Mutating an antibody Fv against a Bacillota DNA-binding protein

The target, a DNA-binding protein from Bacillota or possibly one domain of it: MNLENTPDSIKKQYQALLDLMNKNPNSYSVSVTEAAKVLGMDVECLKAAAYQGRCPFAIGGDNGALTNRFTKIPKLAFWNFLNQNYTFQ

The starting Fv: VH: EVQLVQSGAEVKKPGESLRISCKGSGYNITNYYIEWVRQMPGKGLEWMGDIDPGDSDITYSPSFQGHVTISADKSISTAYLQWSSLKASDTAMYYCARDDFLQVEGFDYWGQGTLVTVSS VL: DIVMTQTPLSLPVTPGEPASISCKSSQSLLQKEIGVNMVTWYLQKPGQSPQLLIYWNSKRFSGVPDRFSGSGSGTDFTLKISRVEAEDVGVYYCQNTFQYPLTFGQGTKLEIK

Structure prediction before any mutation:
Amino acid sequence: MNLENTPDSIKKQYQALLDLMNKNPNSYSVSVTEAAKVLGMDVECLKAAAYQGRCPFAIGGDNGALTNRFTKIPKLAFWNFLNQNYTFQ
Amino acid sequence: EVQLVQSGAEVKKPGESLRISCKGSGYNITNYYIEWVRQMPGKGLEWMGDIDPGDSDITYSPSFQGHVTISADKSISTAYLQWSSLKASDTAMYYCARDDFLQVEGFDYWGQGTLVTVSS
Amino acid sequence: DIVMTQTPLSLPVTPGEPASISCKSSQSLLQKEIGVNMVTWYLQKPGQSPQLLIYWNSKRFSGVPDRFSGSGSGTDFTLKISRVEAEDVGVYYCQNTFQYPLTFGQGTKLEIK
Repeated sequence: MNLENTPDSIKKQYQALLDLMNKNPNSYSVSVTEAAKVLGMDVECLKAAAYQGRCPFAIGGDNGALTNRFTKIPKLAFWNFLNQNYTFQ
Repeated sequence: EVQLVQSGAEVKKPGESLRISCKGSGYNITNYYIEWVRQMPGKGLEWMGDIDPGDSDITYSPSFQGHVTISADKSISTAYLQWSSLKASDTAMYYCARDDFLQVEGFDYWGQGTLVTVSS
Repeated sequence: DIVMTQTPLSLPVTPGEPASISCKSSQSLLQKEIGVNMVTWYLQKPGQSPQLLIYWNSKRFSGVPDRFSGSGSGTDFTLKISRVEAEDVGVYYCQNTFQYPLTFGQGTKLEIK
């Protein structure tokens, strides 16, 4: 994808995504904090969205106990979420 | 209004431990990396490593891996650089700087520096 | 590691005259998808912390006078000051921001003749 003629904000977001994917090349997931940075979102807002099942790239839930909440953001899911508009439009 | 305030100058002997601090204000520290940079007397800038204070994700320069420890306490908006056993060659000015991961605009705000002197 | 090599290391100038500082990287810093060169420039004035001047090779940071400009591509980059002022004295550093480690050049000391 060639982004040379896009606004600086899109260039910055794309570069932030690339840096995130490459920083820990052997990891299959990204942290909620890292994803929130790339999205320009408040970390706690993203955590809340993930816990409520309103985050399309996050896998989360509990195991039947309120103290065992979890959230996982797969790299591939996050990559596809941010890149889907370039492939379908 | 963005400020990075570092702890004061230190005079130490070889073998002593030391932790210096960098406190951010005027912004949300969890939205930025904190970068550490060494400047030996009369020398240039050397990138030491960084930390994401939000999840304590740390990257070290290979030259500093195993020689220093970077950490943060986001509850008090503070990053740390520490040595378990100082050497005379650790004498330098140490800067912290902020890097906006999302903006990718480089190190936009710097602390005032902490002079560390290690001598017998 | 990407090596950043600056020339000259010392640059005496007359006020009002142009100045030019070269920075060469050991590998390309071009990010092809967004079309930018990932090099950053700083000025460290005497007795001060470094300050950001230019990012993405050619973008001036907020508040930086337009007499400062960056150019170049691939492995060869240049910082230019169109008319040097007394307040411009200090040490200029280029930095690789393409990949970790985020290495600096050795610095170029700009001073008034």

The site included a helical stretch of the target from Asp8 to Leu20, a second from Val32 to Val38, the loop between them and the N-terminus. In the starting design, VL covered Leu3, Asp8, Lys11, Tyr14 and Gln15. CDR-H3 lay against Lys12, Ala16, Leu20, Lys37 and Val38, while acidic CDR-H2 faced Lys23, Glu34 and Lys37.

All structures and binding effects described here were predicted by computation, and none was measured. Binder residues carry the label VH or VL, and unlabelled residues belong to the target. Numbering runs sequentially along each chain, without a standard antibody scheme. Each step was made on, and compared with, the best design so far, called the incumbent.

Step 1. The mutation VH G54S left predicted affinity about the same. VH Gly54, in CDR-H2, had made no lasting contact with the target, whereas the serine hydrogen-bonded to Lys37. An exposed hydrogen bond often does little more than replace one to water, which may be why this one brought no clear benefit. The starting design remained the incumbent.

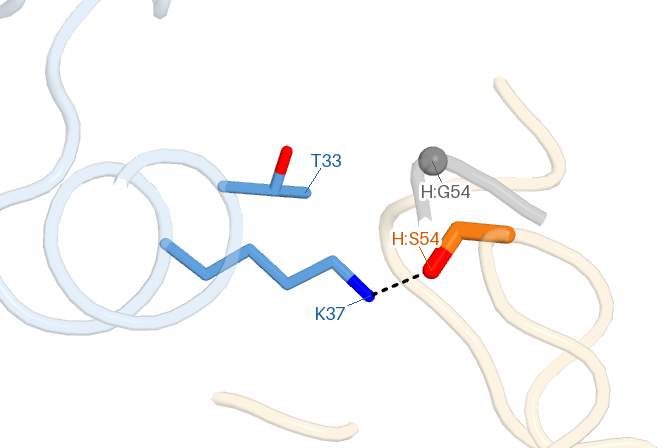
VH G54S near target Thr33 and Lys37, with the old side chain in gray, the new one in orange and target residues in blue. Throughout, dashed lines are the polar contacts of just the one model drawn; the text follows the consensus of the predictions, so the two can differ.

Step 2. VH F101I and VH Q103L, made together in CDR-H3, produced no clear change in predicted affinity. VH Phe101 had rested against Ala16, Leu20, Lys37 and Val38, and the smaller isoleucine kept only Ala16 and Lys37. VH position 103 stayed peripheral, grazing Lys12 as glutamine and Asp19 as leucine. Elsewhere, VH Asp57 gained a hydrogen bond to Asn24 and VL Tyr55 one to Lys12, while VH Asp52 came near the like charge of Glu34. Gains and losses may have cancelled, and neither mutation was kept.

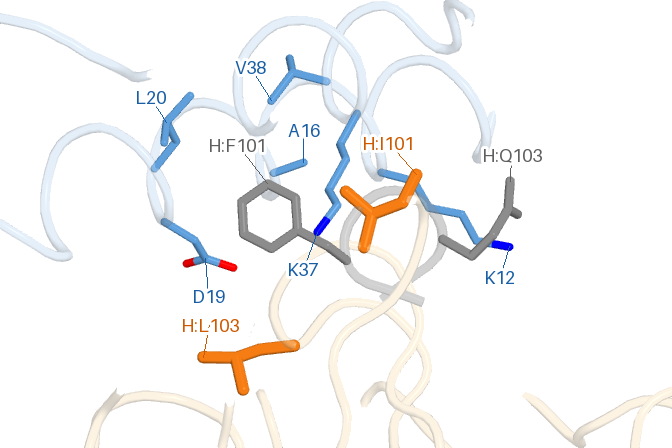
VH F101I and VH Q103L with target Lys12, Ala16, Asp19, Leu20, Lys37 and Val38.

Step 3. With VH T59S, predicted affinity was essentially unchanged. VH Thr59 in CDR-H2 had hydrogen-bonded to Lys23, which the serine only brushed. The bond was probably dispensable because Lys23 had other partners, including VH Asp50 and VL Tyr100. The threonine stayed.

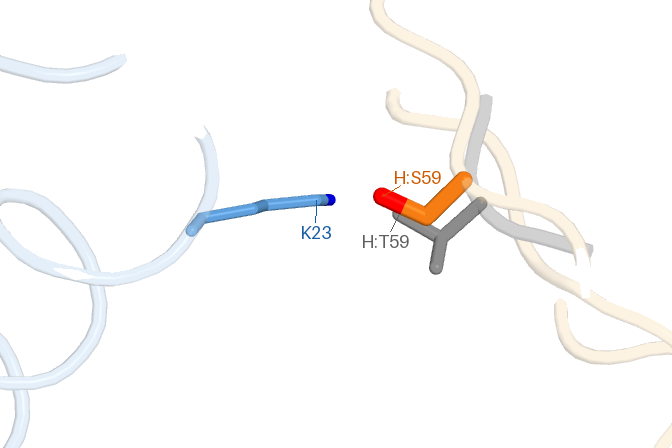
VH T59S beside target Lys23.

Step 4. VL E33L decreased predicted affinity. VL Glu33, in CDR-L1, had lain against Tyr14 and formed a backbone-to-backbone hydrogen bond with Leu3. The variant could not be placed reliably on the target, so its contacts were unknown. Leucine can make the same backbone bond in principle, which suggests that the glutamate side chain mattered too, perhaps by favoring the loop's shape or suiting a partly exposed position. The incumbent was retained.

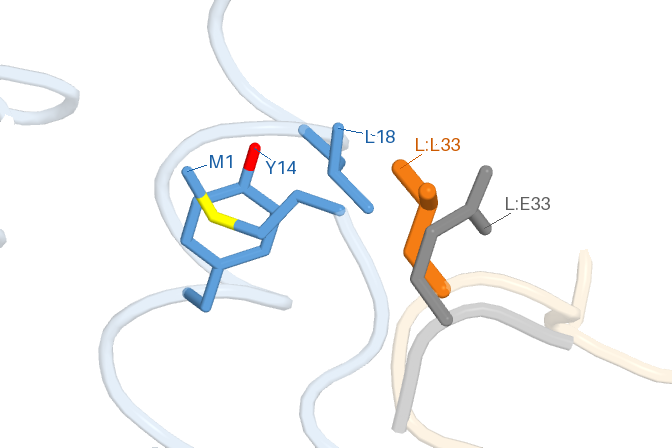
VL E33L with target Met1, Tyr14 and Leu18.

Step 5. Predicted affinity increased with VH D52E. VH Asp52 had formed a salt bridge with Lys37; the glutamate, one methylene longer, gave that up and packed against Glu34. Around it, VH Tyr33 gained a hydrogen bond to Glu34, VH Asp55 one to Thr33, and VH Asp57 one to Asn24. VH Asp55 also no longer sat close to the negative charge of Glu34. Trading a salt bridge for contact with another acid looks unpromising in isolation, so the benefit probably came from a better seating of the surrounding loops. This variant became the incumbent.

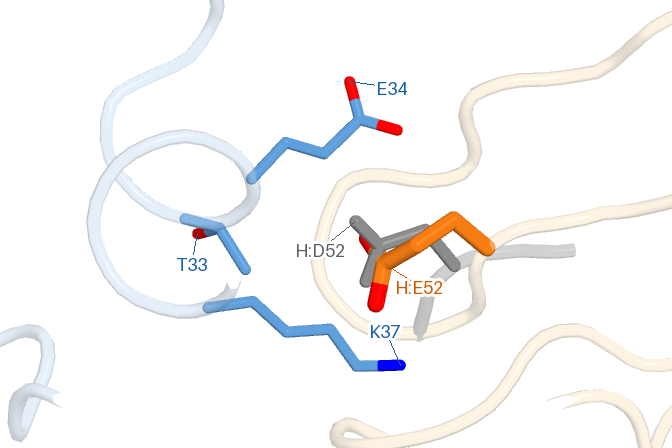
VH D52E with target Thr33, Glu34 and Lys37.

Step 6. VL Y100A lowered predicted affinity. The ring of VL Tyr100, in CDR-L3, had lain against Lys23, and alanine made no lasting contact. Lys23 also lost its salt bridge with VH Asp50 and its hydrogen bond with VH Thr59. VH Tyr33 switched its hydrogen bond from Glu34 to Lys23, and VH Asp55 again approached Glu34. A new backbone hydrogen bond from VH Thr30 to Lys37 did not make up the difference. The ring may have held the flexible lysine in place for its polar partners, and the tyrosine was kept.

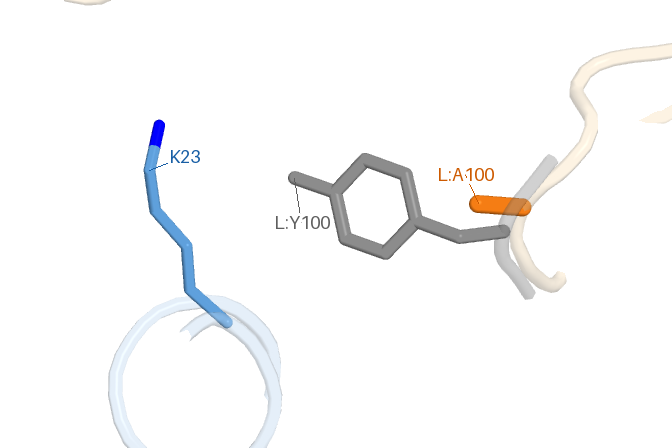
VL Y100A beside target Lys23.

Step 7. Combining VH Y33F with VH E52V caused a large decrease in predicted affinity. VH Tyr33, in CDR-H1, had packed against Lys23 and hydrogen-bonded to Glu34, which VH Glu52 also touched. The variant gave no dependable model of the complex. Phenylalanine lacks the hydroxyl, and valine is short and nonpolar, so the pair plausibly left Glu34 poorly accommodated. The loss could not be assigned to either mutation alone, and both were dropped.

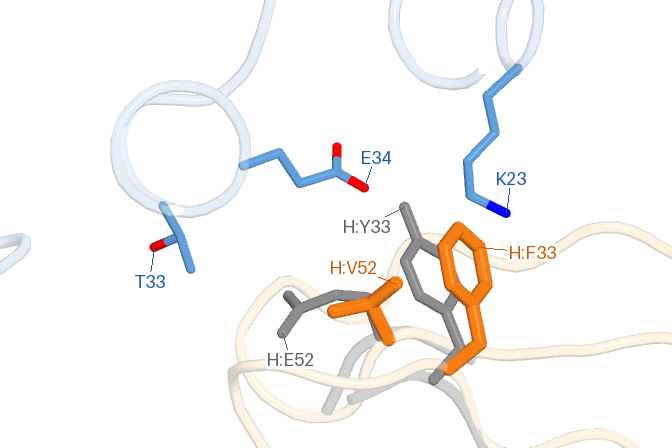
VH Y33F and VH E52V, with the variant laid onto the earlier design's pose, near target Lys23, Thr33 and Glu34.

Step 8. A decrease in predicted affinity followed VH E105R. VH Glu105, in CDR-H3, had packed against Lys12 and formed a salt bridge with it, while the arginine found no stable partner. VH Val104 lost its packing on Lys12 and Ala16, and VL Tyr55 its hydrogen bond to Lys12, although VH Thr30 gained a backbone hydrogen bond to Lys37. With the loop in this arrangement, the acid appeared to secure a group of contacts around Lys12. The incumbent stood.

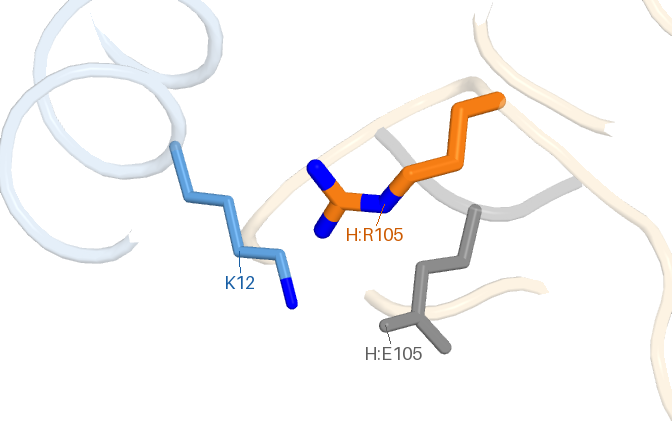
VH E105R, with the old binder laid onto the new pose, beside target Lys12.

Step 9. VH E105V decreased predicted affinity sharply. No trustworthy placement emerged, so the new contacts could not be read. Valine could neither reach as far as VH Glu105 nor replace its salt bridge with Lys12. Since an uncharged residue also fared poorly, repulsion from Lys12 was unlikely to be the whole explanation for step 8; losing the charged partner probably mattered as well. The mutation was discarded.

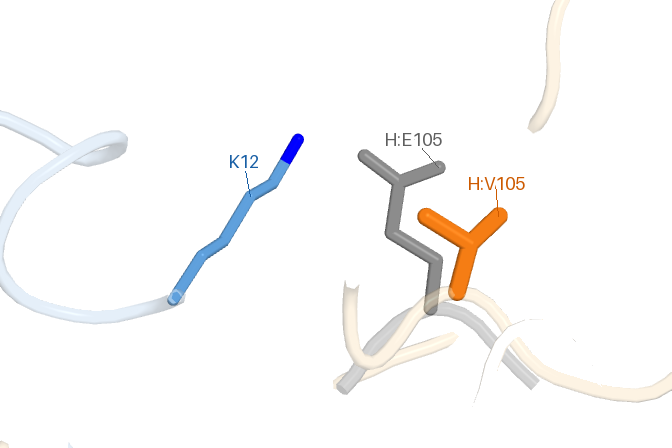
VH E105V beside target Lys12.

Step 10. VH D57R and VH F101W together increased predicted affinity. VH Asp57 had touched Lys23 and hydrogen-bonded to Asn24, but sat near the like charge of Glu34. The arginine packed against Glu34, formed a salt bridge with it and hydrogen-bonded to the backbone of Ser29. VH Trp101 kept the phenylalanine's contacts with Ala16, Lys37 and Val38, and its larger ring also reached Glu34. VH Thr59 gained packing on Lys23, and VH Leu102 on Lys12 and Lys37. Meanwhile VH Val104 came away from Lys12 and Ala16, and VH Glu105 stopped packing on Lys12. Better charge matching and broader packing were both plausible causes, but neither mutation was tested alone. Both entered the incumbent.

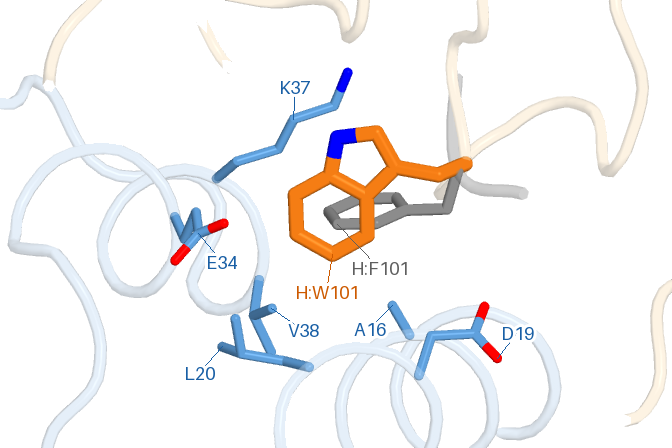
VH F101W with target Ala16, Asp19, Leu20, Glu34, Lys37 and Val38.

Step 11. On this background, VH E105K raised predicted affinity. In the incumbent, VH Glu105 now sat near Asp19, acid against acid, and lysine turned that pairing into a salt bridge. The contrast with step 8 probably reflected the changed surroundings: the position had faced a positive residue then and faced a negative one now. Arginine was not retried, so a difference between the two basic side chains could not be excluded. The lysine was carried forward.

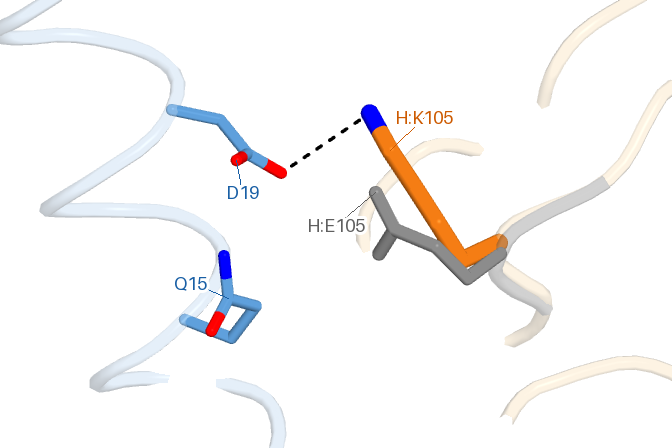
VH E105K with target Gln15 and Asp19.

Step 12. Predicted affinity decreased steeply with VL E33V. VL Glu33 had still been packing against Tyr14 and pairing with the backbone of Leu3, and the valine variant could not be positioned with any certainty. As with leucine in step 4, a nonpolar replacement seemed ill suited to this spot, though no contacts were available to show why. The glutamate remained.

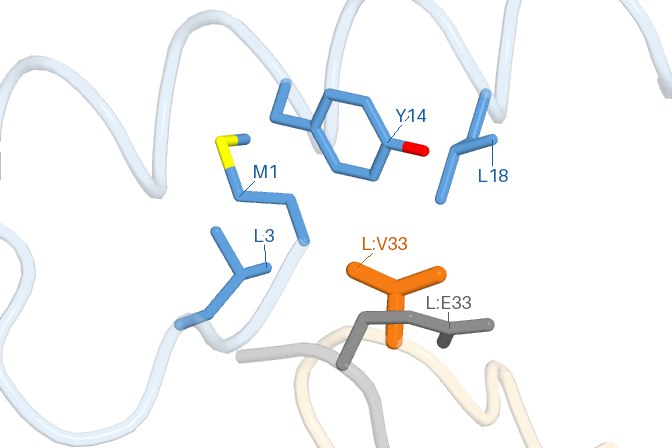
VL E33V with target Met1, Leu3, Tyr14 and Leu18.

Step 13. The pair VH I58V and VL K59R decreased predicted affinity. VH position 58 only skimmed Asn24 with either side chain. In CDR-L2, VL Arg59 kept the lysine's salt bridge with Asp8 but also came close to the positive charge of Lys11, and VH Leu102 lost its packing on Lys12. The contacts pointed toward the arginine, although this step alone could not separate the mutations. Neither was adopted.

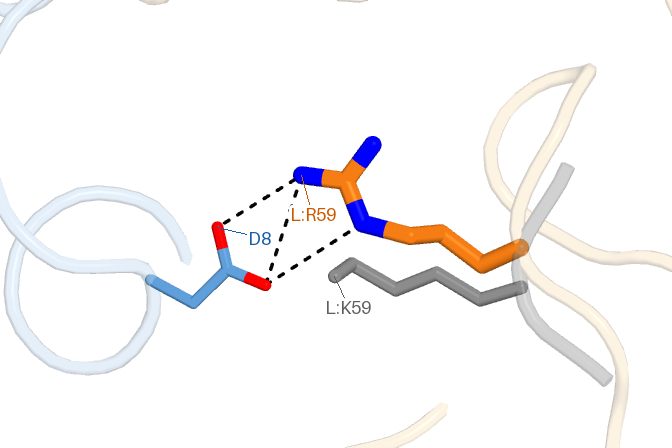
VL K59R beside target Asp8.

Step 14. VL K59R by itself also decreased predicted affinity, showing that the VH mutation was not needed for a loss. The arginine again bridged to Asp8 while approaching Lys11, and VH Leu102 again left Lys12. VH Arg57 regained a salt bridge with Glu34, absent from the incumbent by then, but lost packing on Val30, and VH Thr59 lost a hydrogen bond to Asn24. The broad guanidinium group probably could not engage Asp8 without crowding Lys11. VL Lys59 was kept.

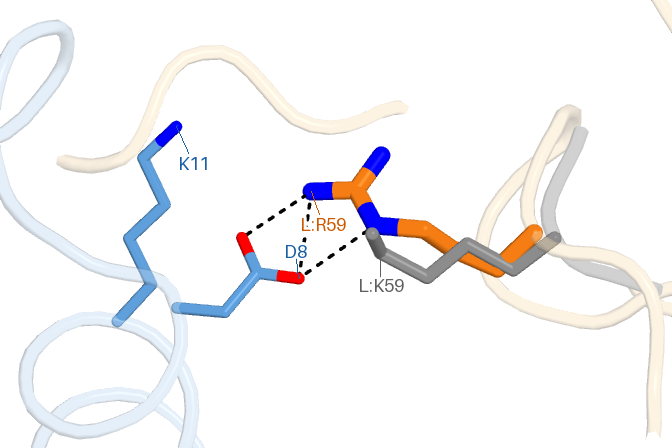
VL K59R with target Asp8 and Lys11.

Step 15. VH N31Y with VL Q31Y brought a large decrease in predicted affinity. VH Asn31 had made a backbone hydrogen bond to Lys37, while VL Gln31 had hydrogen-bonded to Gln15 and packed against Gln15 and Leu18. The variant's position on the target was too uncertain to interpret. Either bulky ring might have disturbed a close fit, and the incumbent was left as it was.

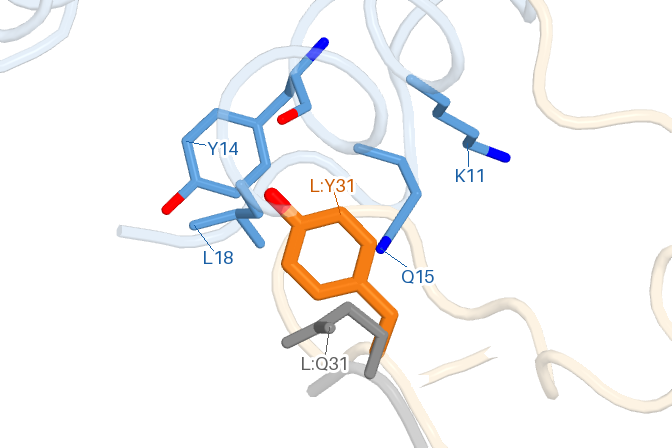
VL Q31Y, with the variant laid onto the earlier design's pose, near target Lys11, Tyr14, Gln15 and Leu18.

The best design overall came from step 11 and carried VH D52E, D57R, F101W and E105K, with VL unchanged. Its predicted affinity was far higher than that of the start, and its interface was modelled with moderate confidence.

The final Fv: VH: EVQLVQSGAEVKKPGESLRISCKGSGYNITNYYIEWVRQMPGKGLEWMGDIEPGDSRITYSPSFQGHVTISADKSISTAYLQWSSLKASDTAMYYCARDDWLQVKGFDYWGQGTLVTVSS VL: DIVMTQTPLSLPVTPGEPASISCKSSQSLLQKEIGVNMVTWYLQKPGQSPQLLIYWNSKRFSGVPDRFSGSGSGTDFTLKISRVEAEDVGVYYCQNTFQYPLTFGQGTKLEIK

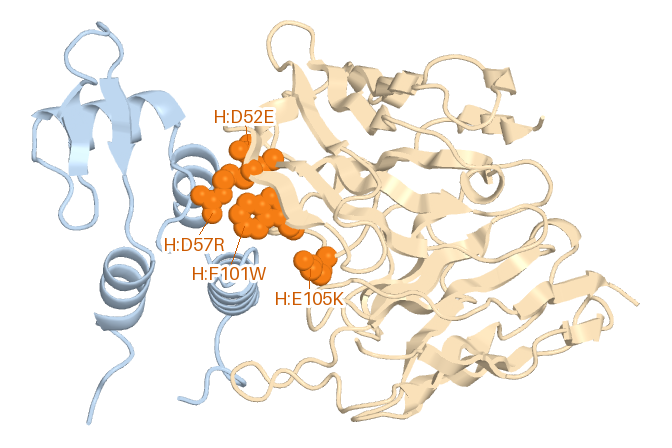
The whole final complex, with the target in pale blue, the binder in pale orange and the side chains that differ from the start as orange spheres.

Around Glu34, the predictions favored long or hydrogen-bonding side chains: VH Tyr33, VH Glu52 and VH Arg57, the last reaching along the target loop from Ser27 to Ser31. Together with that arginine, they favored a large aromatic at VH 101 across Ala16, Glu34, Lys37 and Val38. Lys23 was best served by the ring of VL Tyr100, with VH Asp50 as its counter-charge. VH 105 did best with a charge opposite to its current neighbor, which finally meant lysine facing Asp19. In VL, the favored designs kept Glu33 at the target's N-terminus and Lys59 at Asp8, along with the untested packing of VL Ile34 and VL Trp56 on the first helix. The predictions argued against leucine or valine at VL 33, valine at VH 105, alanine at VL 100 and arginine at VL 59, and against either the paired loss of polar groups at VH 33 and 52 or paired tyrosines at VH 31 and VL 31.